The target is CoA pyrophosphatase from an Acidobacteriota bacterium.

Target sequence: MFDDHALTRLRSILASRPAIEITAPQHRRACVLIPLVRKNGAWSILFTKRSENLAAHSGQVAFPGGGVEDGETLEQAAIREADEEVGIPPRDVELIGRLDDVITHSGFLVAPFAGVIHEPLEYVIQESEVVEVFEVPVEALLDMSNPEVRYVPFRAKQYPAYFYHYGPYEIWGLTGRMLKAFLDLVWQAV

Starting minibinder sequence: NELEEIAQKAFKAIAEYNKFRKDEDKEKAKDELEELLDYLEKLDPNDPYVKWLRDQATEDIFDLQ

All structures and effects on binding described here are computed, and none has been confirmed by experiment.

The first mutant, D55Y/E59F/F62D, alters the binder's helix 3. Asp55 grazes target Arg177, Glu59 rests against that arginine and hydrogen-bonds to the target's Leu174 backbone, and Phe62 lies on target Val152, Pro160 and Ala161. Should the binder carry these substitutions, its affinity is predicted to fall. Tyr55 makes a backbone hydrogen bond with target Arg177 and Phe59 spreads over target His105, Gly173, Leu174 and Arg177, but Asp62 makes little contact. A charge probably suits that nonpolar patch poorly.

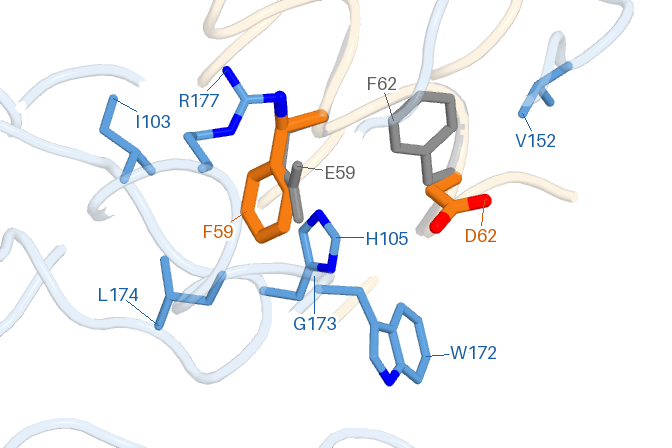
E59F and F62D near target His105, Val152, Leu174 and Arg177, with old side chains gray, new ones orange and target residues blue. Throughout, dashed lines are the polar contacts of just the one model drawn; some don't hold up in repeat predictions, and the text doesn't count them.

W52Y/I61W/F62V also changes helix 3. Trp52 covers target Ile20, Ile22, Asp100, Asp101 and Ile103, Ile61 meets target Phe154 and Tyr159, and Phe62 sits by target Val152. Relative to the parent sequence, still the starting design, the predicted outcome is a large loss. No reliable bound arrangement emerges, so contacts cannot identify the cause.

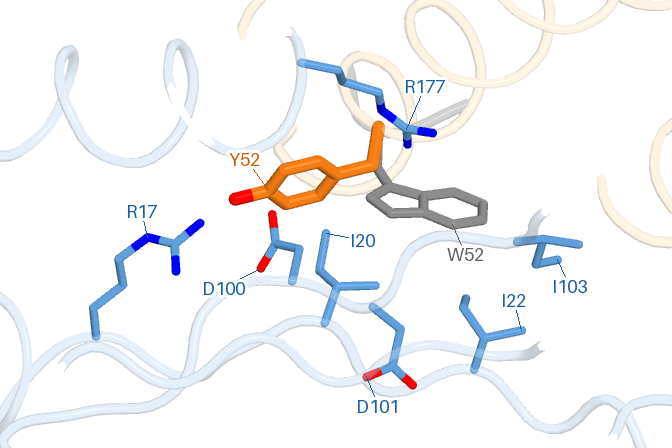
W52Y laid onto the parent's pose, near target Ile20, Ile22, Asp101 and Ile103.

In E41D/E59L/Q65L, helix 2 gives up Glu41, which forms a salt bridge with target Lys157. Also replaced are Glu59, beside target Leu174, and the terminal Gln65, on target Val152. What this does to predicted binding is leave it about as is, and the parent sequence stays. Asp41 keeps the bridge, Leu59 rests on target Leu174, and Leu65 makes only light contact. The polar bond at position 59 thus appears dispensable.

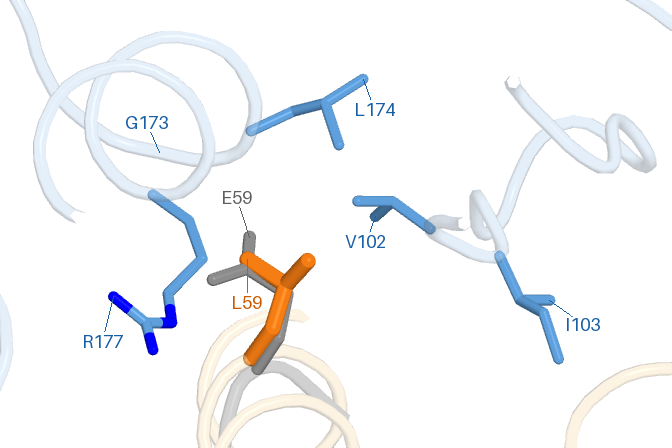
E59L near target Gly173, Leu174 and Arg177.

E34P/D38M/F62I/Q65F replaces helix 2's Glu34 and Asp38, which pair with target Arg155 and Lys157 respectively, plus Phe62 and Gln65, both on target Val152. Introducing these substitutions sharply lowers predicted affinity. Ile62 and Phe65 find nonpolar partners, but both salt bridges vanish, and binder Leu33 and Leu37 leave target Phe154. Proline, which lacks a backbone amide hydrogen, may also distort the helix.

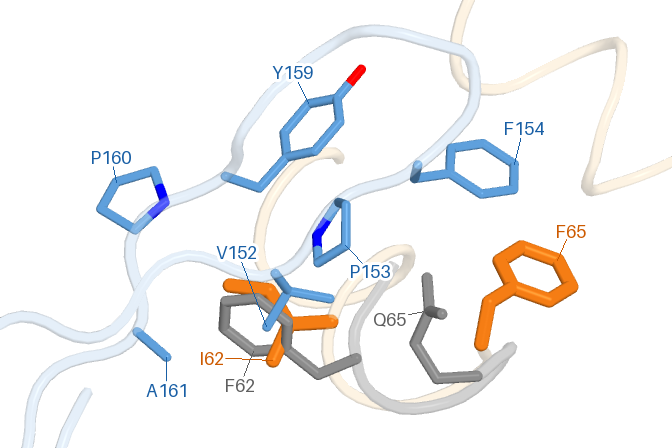
F62I and Q65F near target Val152, Phe154, Tyr159 and Ala161.

E34D/D38S/E41L changes a row of helix 2 acids: Glu34, facing target Arg155, and Asp38 and Glu41, facing target Lys157. When you put these substitutions into the binder, predicted affinity drops steeply. The complex cannot be modelled with confidence. Shortening one acid and removing the others plausibly spoils the match to this positively charged edge.

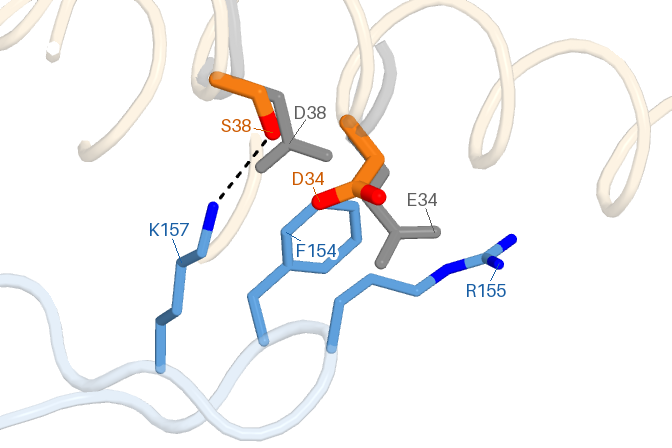
E34D and D38S near target Phe154, Arg155 and Lys157.

D31E/L37W/E59G/D63E spans helices 2 and 3. Asp31 pairs with target Arg155, Leu37 lies on target Phe154 and Tyr159, Glu59 meets target Leu174 and Arg177, and Asp63 hydrogen-bonds to target His105. Should the binder carry this set, its affinity is expected to fall greatly. Glu63 keeps its bond, but Glu31 loses the bridge, Trp37 holds only target Tyr159, and Gly59 hardly reaches the target. The lost contacts and glycine's tendency to loosen helices may both contribute.

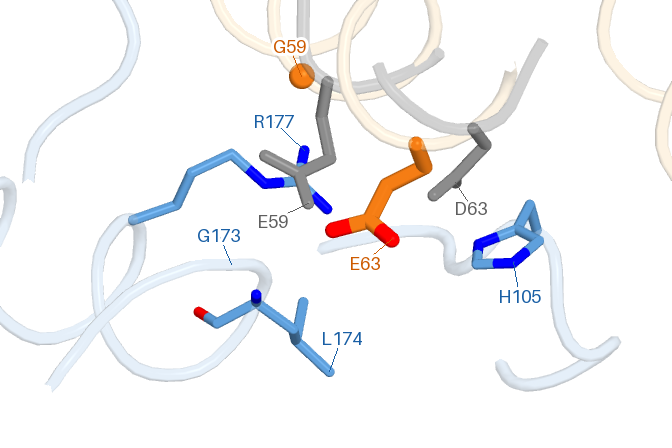
D63E and E59G near target His105, Leu174 and Arg177.

K30L/W52L/E59I/I61V takes in helix 2's Lys30 and helix 3's Ile61, both against target Phe154, along with Trp52 by target Ile20 and Ile22, and Glu59 by target Leu174. The predicted outcome against the parent sequence is a gain, and this mutant becomes the new parent. Leu30 and Val61 keep to target Phe154, Leu52 retains both target isoleucines, and Ile59 settles on target Gly173, Leu174 and Arg177. Binder Gln8 gains a hydrogen bond to the target's Thr23 backbone. Trading charges for hydrocarbon at nonpolar spots may help, though no substitution is isolated.

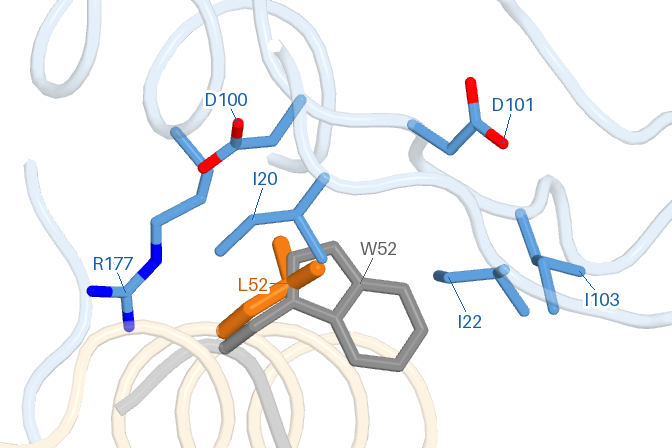
W52L near target Ile20, Ile22, Asp100 and Ile103.

K12R/L52F/Q56W/V61M alters helix 1's Lys12, which brushes target Gln26, and helix 3's Leu52, Gln56 and Val61, which lie on target Ile20, Ile103 and Phe154 respectively. What these substitutions do to modelled binding is weaken it greatly. Yet the old contacts survive, while Phe52 adds target Asp101 and Met61 adds target Tyr159. The contacts do not explain the result.

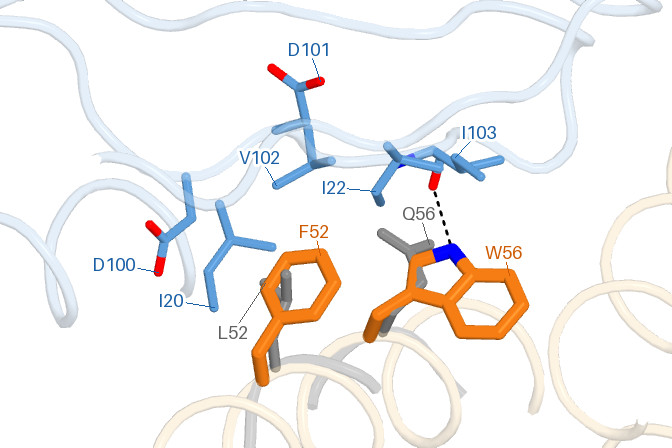
L52F and Q56W near target Ile20, Ile22, Asp101 and Ile103.

A15M/L37F/D63E changes one residue in each helix. Ala15 scarcely reaches target Gln26 and His27, Leu37 lies on target Phe154 and Tyr159, and Asp63 bonds to target His105. Introducing the trio raises predicted affinity, and it is carried into the parent sequence. Met15 extends onto target Gln26, His27 and Gly107, Phe37 keeps its aromatic partners, and Glu63 makes only faint contact. Filling the space beside alanine is a plausible benefit, as is ring-to-ring packing at position 37.

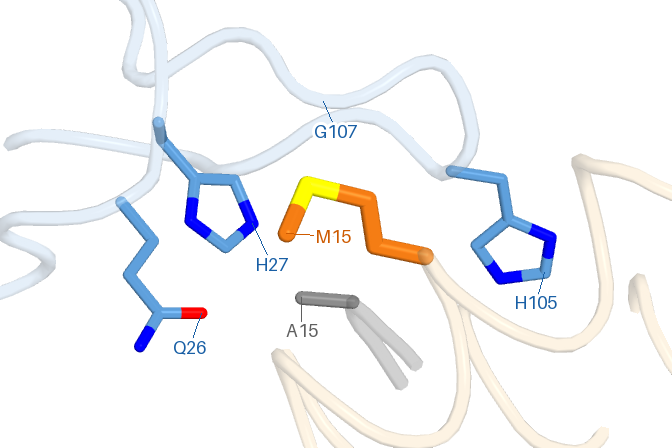
A15M near target Gln26, His27 and Gly107.

E4N/M15H/L52T/Q56E replaces helix 1's Glu4, which skims target Thr23, and Met15, on target Gln26 and His27. In helix 3 it replaces Leu52, on target Ile20 and Ile22, and Gln56, bonded to the target's Ile103 backbone. When you put these in, computed affinity falls sharply. The binder shifts, His15 has no stable partner, and Thr52 and Glu56 hydrogen-bond to target Arg177 and His105 respectively. The new polar bonds apparently cannot make up for the disturbed packing.

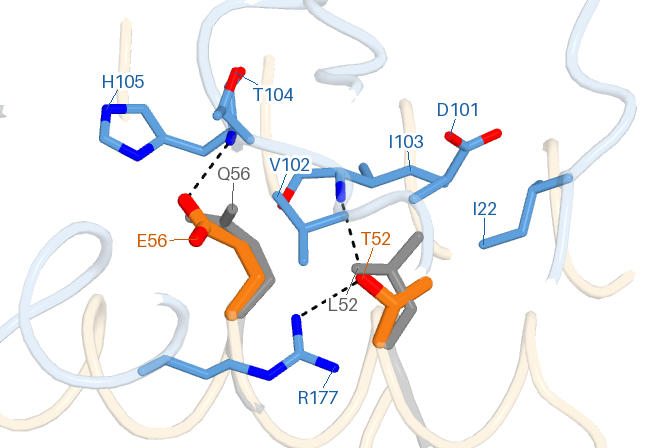
L52T and Q56E, with the old binder laid onto the new pose, near target Ile22, Ile103, His105 and Arg177.

Q56I/D60H/F62M lies wholly in helix 3. Gln56 bonds to the target's Ile103 backbone, Asp60 bonds to target His105, and Phe62 now touches target Val152, Phe163 and Trp172. Should the binder carry these substitutions, its affinity is predicted to rise, so they join the parent sequence. Ile56 rests on target Val102, while His60 takes over the bond to the Ile103 backbone and leans on target Thr104 and His105. Flexible Met62 keeps the old partners and adds target Ala161. The set seems to add packing while preserving a polar anchor.

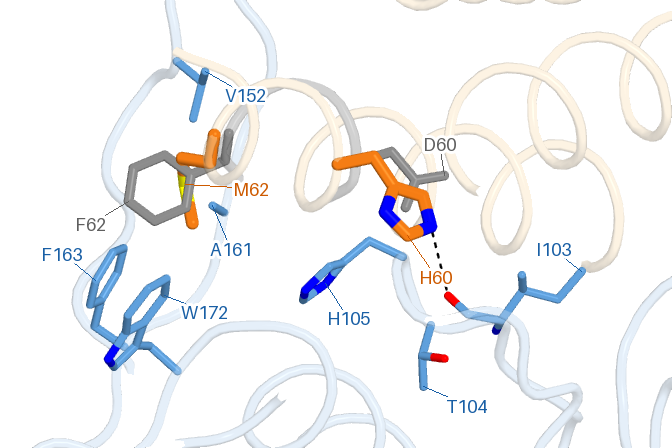
F62M and D60H near target Ile103, His105, Val152, Phe163 and Trp172.

L33Y/D55Q/H60S replaces helix 2's Leu33, on target Phe154, and helix 3's Asp55, now paired with target Arg177, and His60, bonded to target Ile103. The predicted outcome against the parent sequence is a loss. Gln55 touches target Tyr162 and Arg177 but cannot form a salt bridge, and Tyr33 and Ser60 make only glancing contact. Serine is probably too short to fill histidine's role.

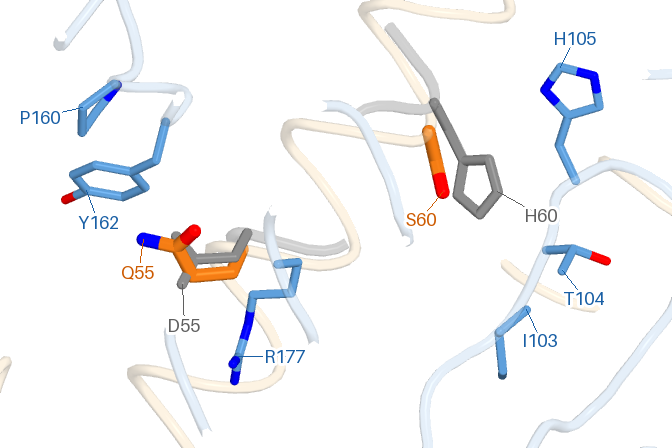
D55Q and H60S near target Ile103, His105, Tyr162 and Arg177.

D31T/H60K/E63P changes Asp31, a partner of target Arg155, and His60 and Glu63, which both lie against target His105. What this does to predicted binding is weaken it severely. The binder moves, Thr31 and Pro63 have no lasting contacts, and Lys60 only brushes target His105. Lost polar anchors and a proline in helix 3 are both likely costs.

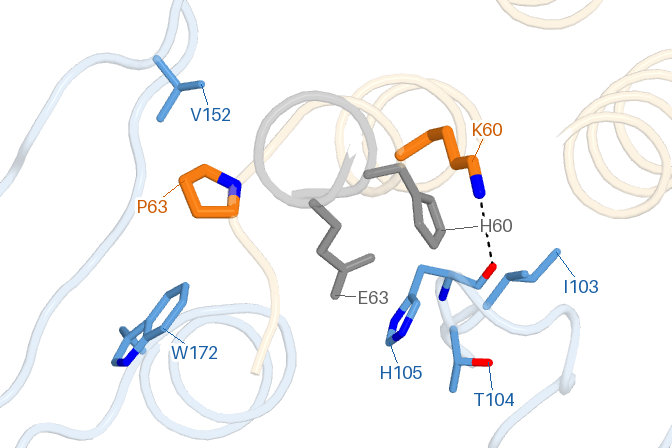
H60K and E63P near target Ile103, Thr104 and His105.

P48D/R54H/I59R runs along helix 3, where Pro48 grazes target Ile20, Arg54 lies on target Tyr159, and Ile59 meets target Gly173, Leu174 and Arg177. Introducing these substitutions greatly lowers expected affinity. Asp48 and His54 keep similar contacts. Arg59 bonds to the target's Ile103 backbone but leaves Arg177, and binder Ile56 and Thr58 lose packing. Repulsion between the arginines may be involved.

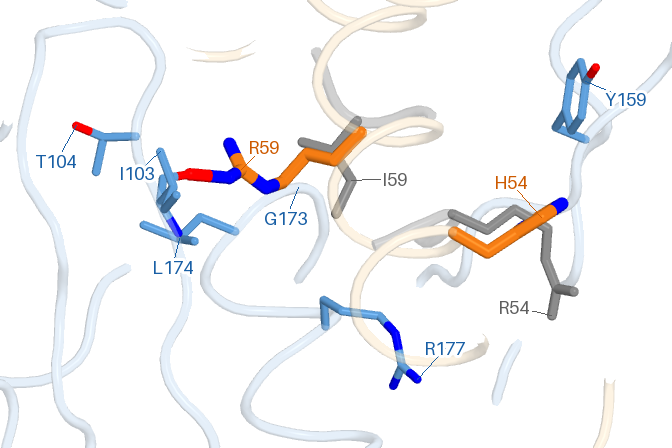
I59R and R54H near target Ile103, Tyr159, Leu174 and Arg177.

Q8R/K12R/L33R/L53P alters helix 1's Gln8, on target Thr23 and Pro25, and Lys12, on target Gln26. It also replaces Leu33, on target Phe154, and helix 3's Leu53, which skims target Ile22. When you put these into the binder, predicted affinity plunges. No dependable complex is obtained, so the cause is uncertain, though swapping helical leucines for arginine and proline could destabilize the fold.

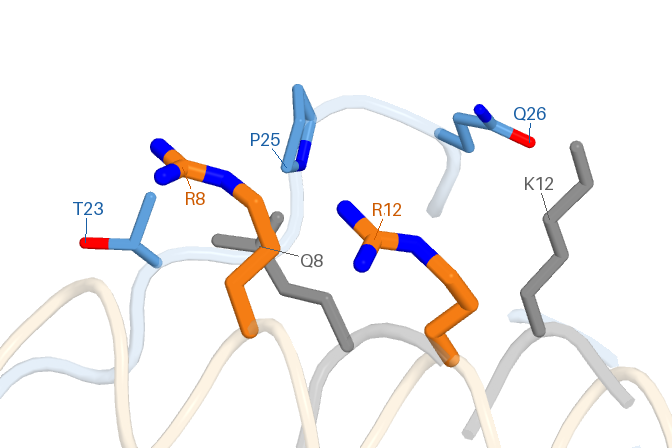
Q8R and K12R laid onto the parent's pose, near target Thr23, Pro25 and Gln26.

F11I/L30T/D55P changes helix 1's Phe11, on target Ile103, along with Leu30, on target Phe154, and Asp55, paired with target Arg177. Should the binder carry them, its affinity is predicted to fall a long way. Each new residue still touches its partner, but the salt bridges from binder positions 55 and 27 disappear. Proline may bend helix 3, and the smaller Ile11 and Thr30 may pack less fully.

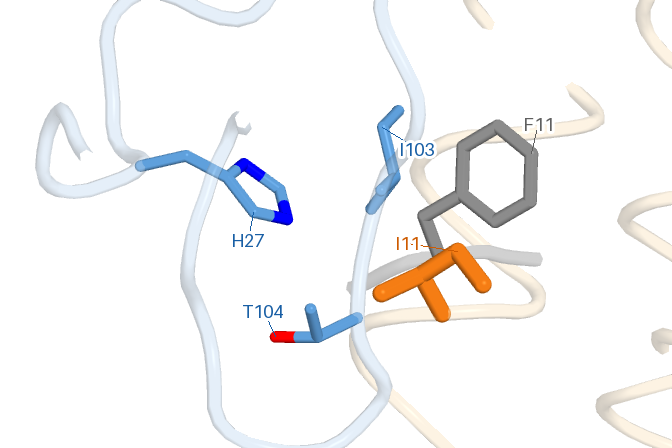
F11I near target His27, Ile103 and Thr104.

M15Q/L30W/L52D/T58I replaces Met15 by target His27, Leu30 on target Phe154, Leu52 on target Ile20 and Ile22, and helix 3's Thr58 on target Val152 and Tyr159. The predicted outcome against the parent sequence is a heavy loss. Trp30 and Ile58 retain their partners, but the binder shifts, with Gln15 turning to target His105 and Asp52 pairing with target Arg177. Binder Gln8 and Phe11 lose their hold on target Thr23 and Ile103. As before, polar residues at 15 and 52 accompany displacement, suggesting that nonpolar ones help seat the binder.

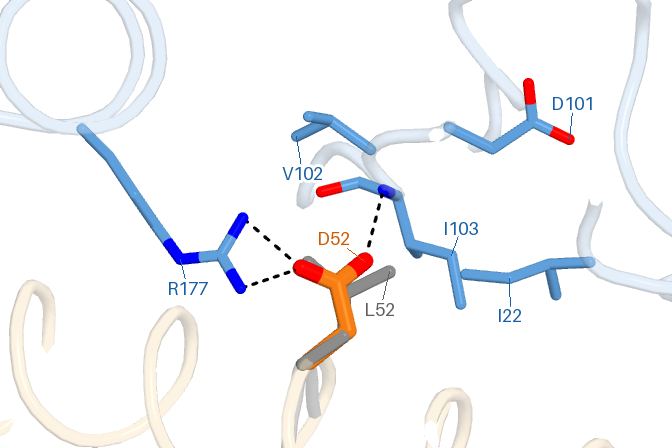
L52D, with the old binder laid onto the new pose, near target Ile22, Val102, Ile103 and Arg177.

F11I/L33M/E41W/M62I changes Phe11 on target Ile103, Leu33 on target Phe154, Glu41 paired with target Lys157, and Met62 in the target patch around Val152 and Trp172. What the set does to predicted binding is weaken it substantially. Ile11 and Met33 keep their partners, Trp41 trades the salt bridge for target Tyr159, and Ile62 retains only target Ala161. The lost charge pair and isoleucine's shorter reach may both matter.

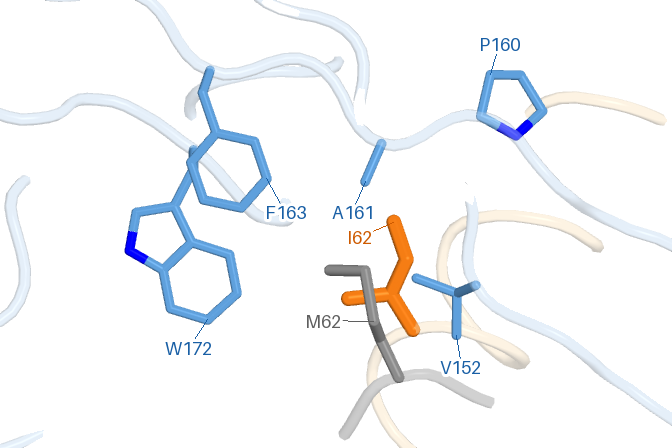
M62I near target Val152, Ala161, Phe163 and Trp172.

The best design carries A15M/K30L/L37F/W52L/Q56I/E59I/D60H/I61V/F62M/D63E. It is predicted to bind far better than the starting design, with a confidently modelled interface.

Final sequence: NELEEIAQKAFKAIMEYNKFRKDEDKEKALDELEELFDYLEKLDPNDPYVKLLRDIATIHVMELQ

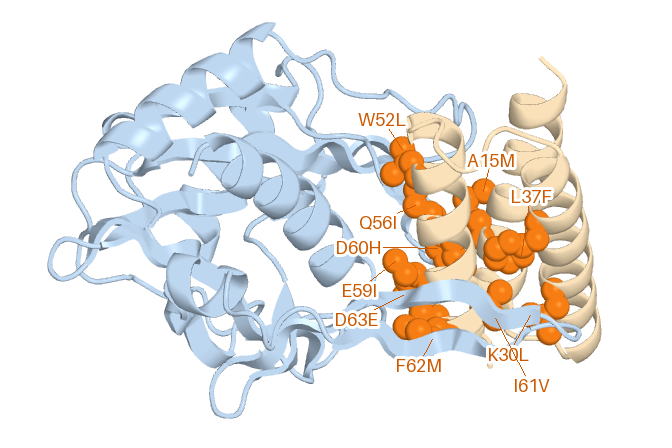
The final complex, with the target pale blue, the binder pale orange and side chains that differ from the start as orange spheres.

Since substitutions always came in groups, single-position preferences are inferences. On helix 3, the predictions favor leucine at 52 against target Ile20 and Ile22, isoleucines at 56 and 59 against target Val102 and Leu174, and a long nonpolar residue at 62 by target Val152, Phe163 and Trp172. Histidine at 60 supplies both packing and a bond to the target's Ile103 backbone. On helix 1, they favor Gln8 by target Thr23, Phe11 on target Ile103 and Met15 reaching target His27.

Target Phe154 is best matched by nonpolar residues at binder positions 30, 33, 37 and 61. The predictions also favor acids facing the target's positive charges: binder positions 27, 31 and 34 for Arg155, 41 for Lys157, and 55 for Arg177. They disfavor stripping those acids, placing proline within helices, putting polar residues at 15 and 52, and using glycine or arginine at 59 or aspartate, valine or isoleucine at 62. Added bulk or new hydrogen bonds alone do not ensure stronger predicted binding.